User: The target is a Cupin 2 conserved barrel domain-containing protein from the Parcubacteria group, possibly just one domain of it. The site lies mostly on its strands, with some helix and loop residues, and the binder is a nanobody.

Target: MESKEQKIEELKQKGYDPVYVWDAEPNEEDPDHTHPFDTHLIILGGEIEIRMENKSIILQSGNVIDILREKVHYGKAGIQGCRYIVAEKH

Starting nanobody: QVQLQESGGGLVQAGGSLRLSCAASGTISSIKRMGWYRQAPGKERELVAGISSDGSTKYADSVKSRFTISRDNAKNTVYLQMNSLKPEDTAVYYCAAFEGTLGSGGYWGQGTQVTVSS

How are swaps judged?

Reply: Each trial is compared with the incumbent, the best design so far. Structures and binding changes alike are predicted, not measured. Numbering is sequential along each chain, with no antibody scheme. Swapped residues are the binder's, and their contact partners are the target's.

User: In CDR3, L102 packs against target E28, E29, D30, I48 and G75, with backbone hydrogen bonds to D30 and Y84. Gain, loss or no change from L102F?

Reply: A predicted loss. Phenylalanine keeps those contacts and also reaches K76 and A77, so the ring may fit less comfortably despite touching more.

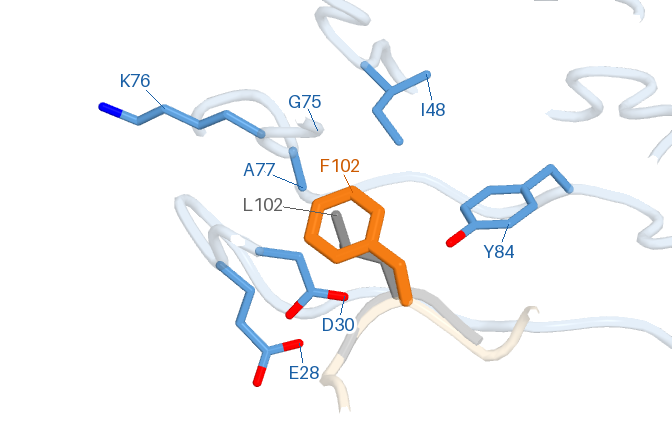
L102F, with the old side chain gray, the new one orange, and target E28, D30, I48, G75 and Y84 blue. Only one of the repeated predictions is pictured each time, with dashes for its possible hydrogen bonds; some don't hold up in repeat predictions, and the text doesn't count them.

User: Is binding preserved, improved or reduced following L102I, at the same spot?

Reply: Reduced, in the prediction. Isoleucine packs against only D30 and G75, and binder S104 loses its hydrogen bonds. Branching nearer the backbone probably suits this site less well.

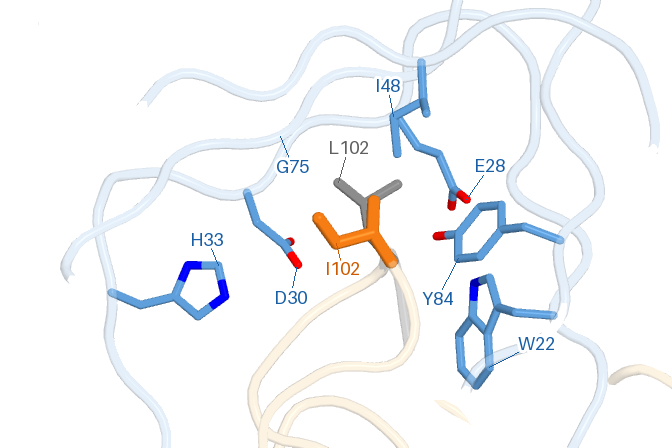
L102I beside target E28, D30, I48 and G75.

User: Binder T101 lies against E28 and hydrogen-bonds to D30, while S104 lies against H35 and hydrogen-bonds to T39. Would T101V/S104A be worth keeping?

Reply: Yes, predicted binding improves, and this becomes the incumbent. Both hydroxyl bonds go, while the packing and backbone bonds remain. Perhaps the hydroxyls do not repay the cost of shedding water, though neither swap can be credited alone.

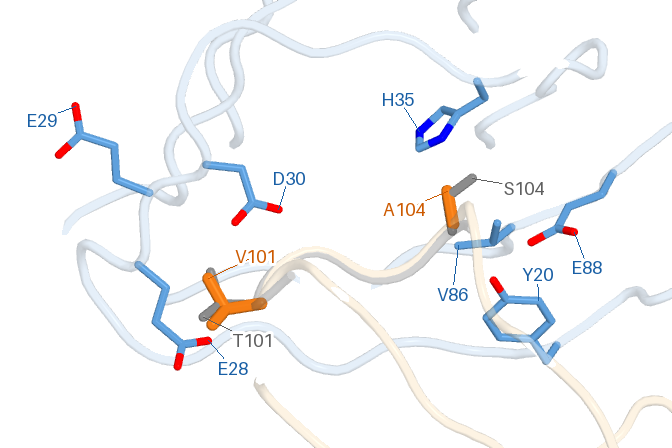
T101V/S104A beside target Y20, E28, D30 and H35.

User: K32 in CDR1 grazes D30, and L102 sits against the patch around I48 and G75. Characterise the effect of K32L/L102G.

Reply: Unfavourable: modelled binding suffers. L32 finds no lasting partner, G102 keeps only backbone bonds, and binder V101 and A104 each lose one. Removing leucine's packing is a plausible cause, but K32L may contribute.

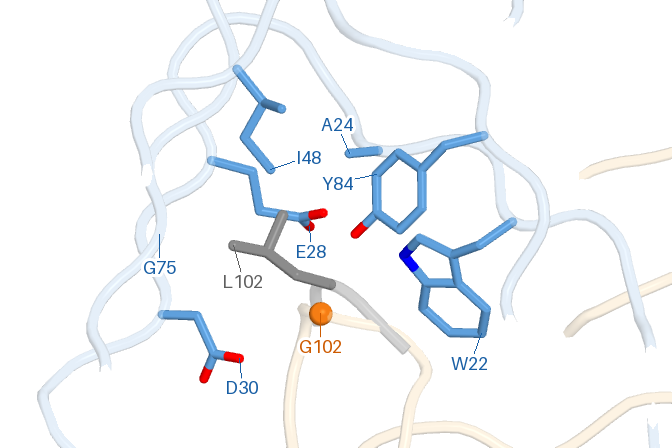
L102G beside target E28, D30, I48 and G75.

User: F98 in CDR3 rests on target Y20 and W22. Does F98L improve binding?

Reply: No, it is predicted to make binding far worse. Leucine keeps W22 but loses Y20, and binder G105 loses its backbone bond to E88. Spanning both aromatic residues probably takes phenylalanine's broad, nonpolar ring.

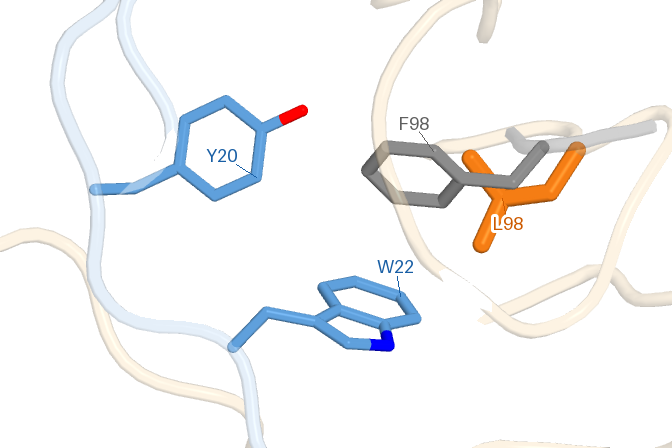
F98L beside target Y20 and W22.

User: R33 in CDR1 leans on target W22. How does R33D compare with the incumbent?

Reply: It falls short in predicted affinity. Aspartate makes no stable contact, and binder K58 loses its salt bridge to E25. A short, negative side chain is likely unwelcome near the target's acidic E28.

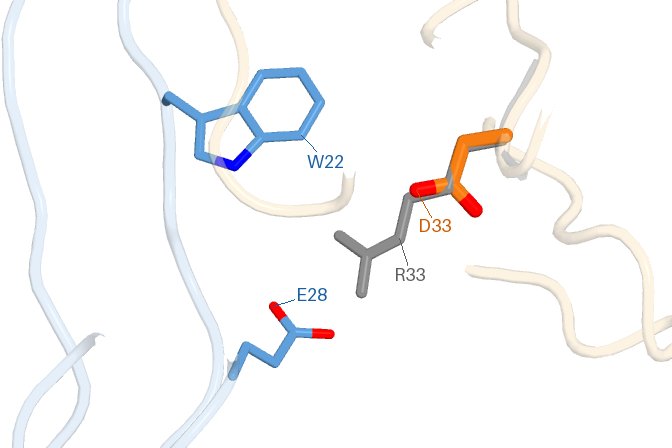
R33D beside target W22 and E28.

User: G100 in CDR3 only brushes D30. Gain, loss or no change from G100L?

Reply: A large predicted gain, and the swap joins the incumbent. Leucine packs against D30 and H33, apparently filling space that glycine leaves empty. Binder L102 loses E29 and I48, but framework E44 and R45 gain contacts along the target strand at Y20 and V21.

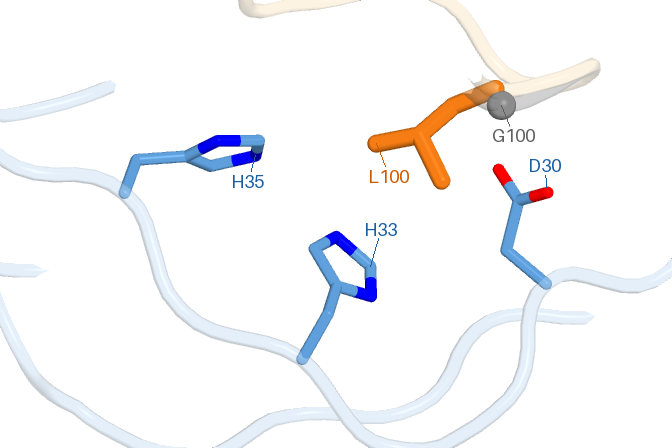
G100L beside target D30, H33 and H35.

User: L100 now covers D30 and H33, and G105 has a backbone bond to E88. Is binding preserved, improved or reduced following L100G/G105S?

Reply: Greatly reduced, as computed. The packing at 100 disappears, and S105 loses the E88 bond while scarcely reaching H35. Undoing the previous gain could explain much of this, so serine's share is unclear.

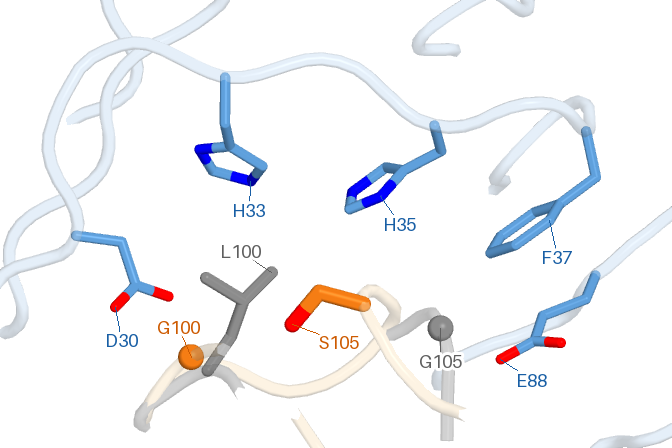
L100G/G105S beside target D30, H33, H35 and E88.

User: Would L100I, at that same contact with D30 and H33, be worth keeping?

Reply: No, predicted binding declines sharply. Isoleucine touches the same two residues, though binder R45 loses Y20. The contacts hardly explain so large a drop; the earlier branch may strain the loop.

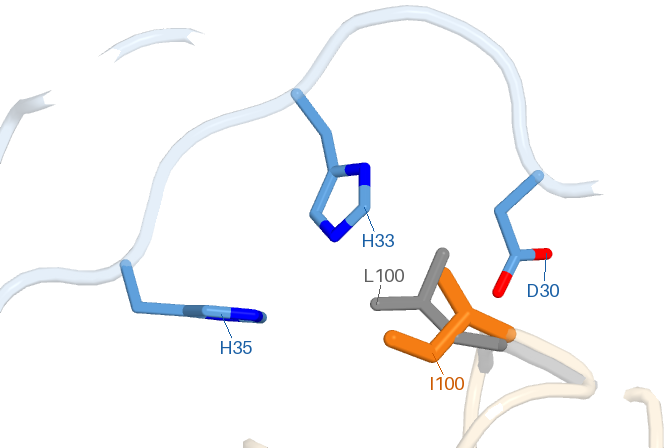
L100I beside target D30, H33 and H35.

User: Binder V101 contacts E28, and A104 contacts H35, with a backbone bond to Y20. Characterise the effect of V101L/A104H.

Reply: Strongly unfavourable in the prediction. L101 keeps valine's contacts, while H104 adds hydrogen bonds to H33, H35 and H73 and packs against T39. Burying a bulky polar ring may cost more than those bonds return, though this trial cannot separate the swaps.

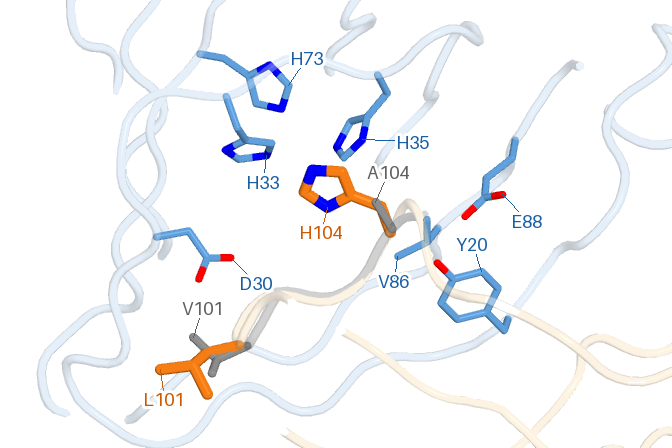
V101L/A104H beside target Y20, D30, H33, H35 and H73.

User: F98 spans Y20 and W22, and G105 bonds to E88. Does F98Y/G105D improve binding?

Reply: No, computed binding is much worse. Y98 retains only W22, and D105 trades the E88 bond for contact with H35. The added hydroxyl, an acid near target E88, or the loss of glycine's flexibility could each be responsible.

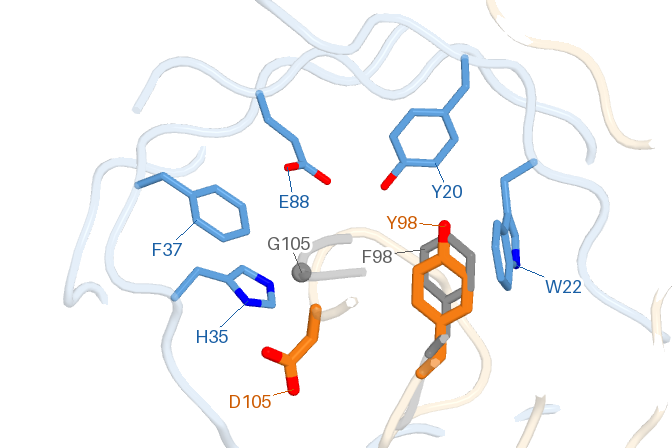
F98Y/G105D beside target Y20, W22, H35 and E88.

User: V101 touches E28 and has backbone bonds to W22 and D30. How does V101L alone compare with the incumbent?

Reply: It matches it closely in predicted affinity, so valine stays. The contacts are unchanged, which suits a position working largely through its backbone. This points to A104H as the likely problem in the earlier pair.

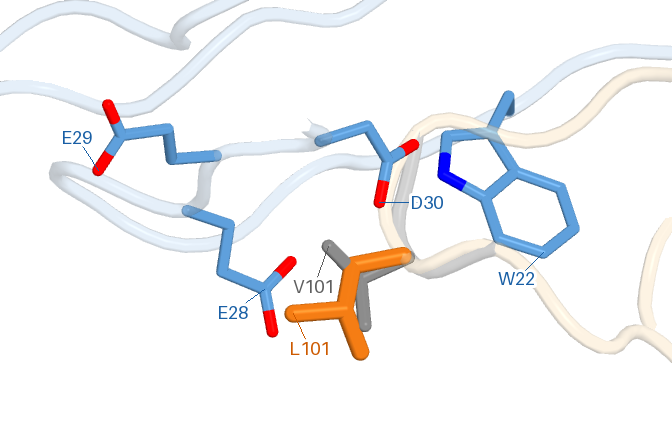
V101L beside target W22, E28 and D30.

User: R33 now only skims W22, D23 and E28. K58 in CDR2 bonds to D23's backbone and forms a salt bridge with E25. Gain, loss or no change from R33Y/K58N?

Reply: A loss is predicted. Tyrosine settles against W22, but N58 holds neither of lysine's partners. Both swaps remove positive charge beside an acidic stretch, which may outweigh the new packing.

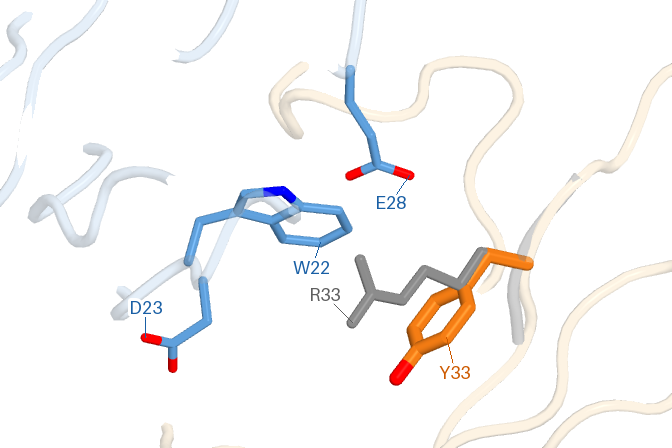
R33Y beside target W22, D23 and E28.

User: L102 currently packs against E28, D30 and G75. Is binding preserved, improved or reduced following L102A?

Reply: Sharply reduced, in the model. Alanine touches E28 and E29 and gains a backbone bond to W22, but binder A104 and G105 lose theirs to Y20 and E88. The loop seems to settle differently without leucine.

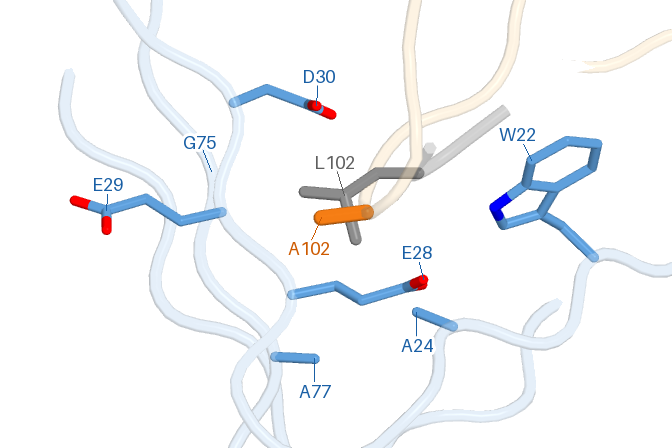
L102A beside target W22, E28, E29, D30 and G75.

User: Next to that leucine, G103 lightly touches Y20, W22 and Y84. Would L102V/G103R be worth keeping?

Reply: No, expected binding falls steeply. V102 touches more residues, but its backbone bond to Y84 passes to R103, and binder A104 and G105 again lose theirs. Either swap might displace the loop.

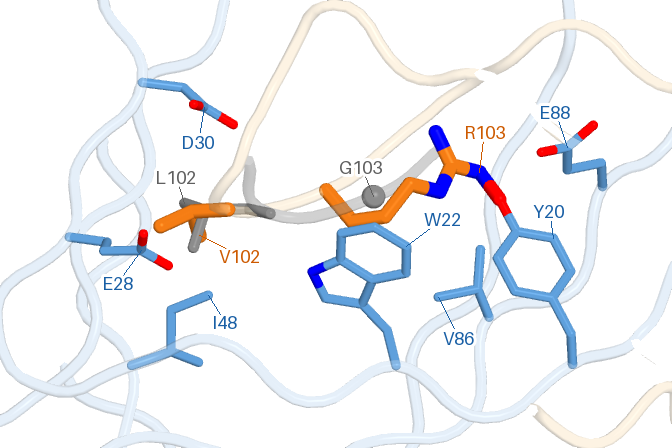
L102V/G103R beside target Y20, W22, D30 and E88.

User: A104 sits against H35 and bonds through its backbone to Y20. Characterise the effect of A104P.

Reply: Unfavourable: predicted binding suffers. Proline packs against H35, F37, T39 and V86 but loses the Y20 bond. Its missing amide hydrogen or its rigid ring may be why.

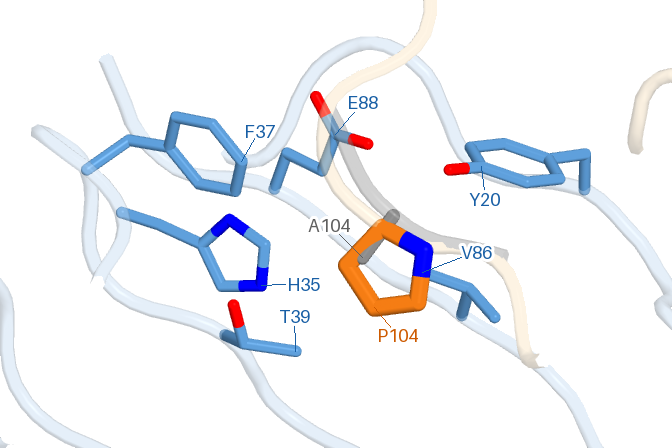
A104P beside target Y20, H35, F37, T39 and V86.

User: Does L102V alone, where leucine meets E28, D30 and G75, improve binding?

Reply: No, it makes modelled binding far worse, even without G103R. Valine adds contacts with E29 and I48, yet binder A104 loses its Y20 bond. Leucine's particular shape probably positions the rest of the loop.

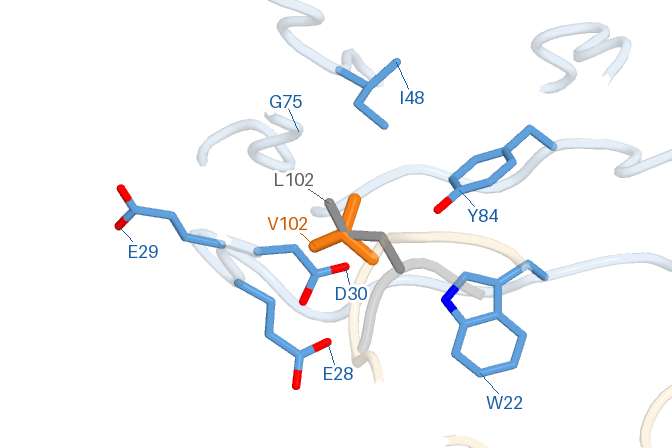
L102V beside target E28, E29, D30, I48 and G75.

User: Which design comes out best overall?

Reply: The one carrying G100L/T101V/S104A. It is predicted to bind far better than the start, with a confidently modelled interface.

Final nanobody: QVQLQESGGGLVQAGGSLRLSCAASGTISSIKRMGWYRQAPGKERELVAGISSDGSTKYADSVKSRFTISRDNAKNTVYLQMNSLKPEDTAVYYCAAFELVLGAGGYWGQGTQVTVSS

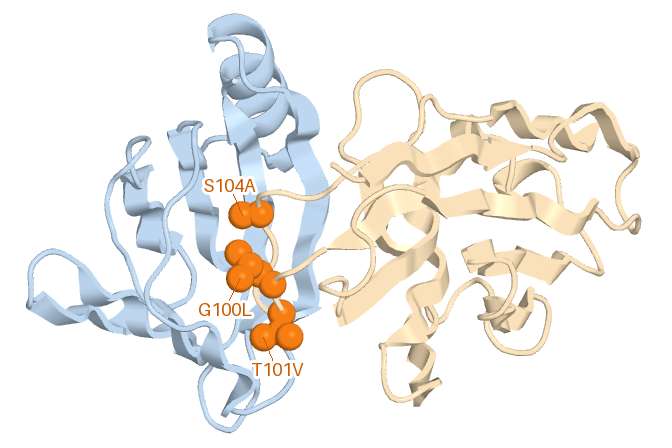
The final complex, with the target pale blue, the binder pale orange and the G100L/T101V/S104A side chains as orange spheres.

User: What does this target want from a binder?

Reply: The predictions favour a CDR3 that combines backbone hydrogen bonds with closely fitting nonpolar side chains. That means phenylalanine at 98 across target Y20 and W22, leucine at 100 against D30 and H33, and leucine at 102 against E28, D30 and G75. Binder position 101 accepts valine or leucine, and 104 does best with alanine. Glycines 103 and 105 seem worth retaining, though neither is swapped alone.

Outside CDR3, the predictions favour keeping binder R33 and K58 positive near the target's acidic residues. Framework K43, E44, R45 and W108 also carry contacts, but go untested.

They disfavour isoleucine at 100, larger, smaller or beta-branched replacements at 102, and proline or probably histidine at 104. Extra contacts alone are a poor guide, especially when they come at the cost of backbone bonds to target Y20 or E88.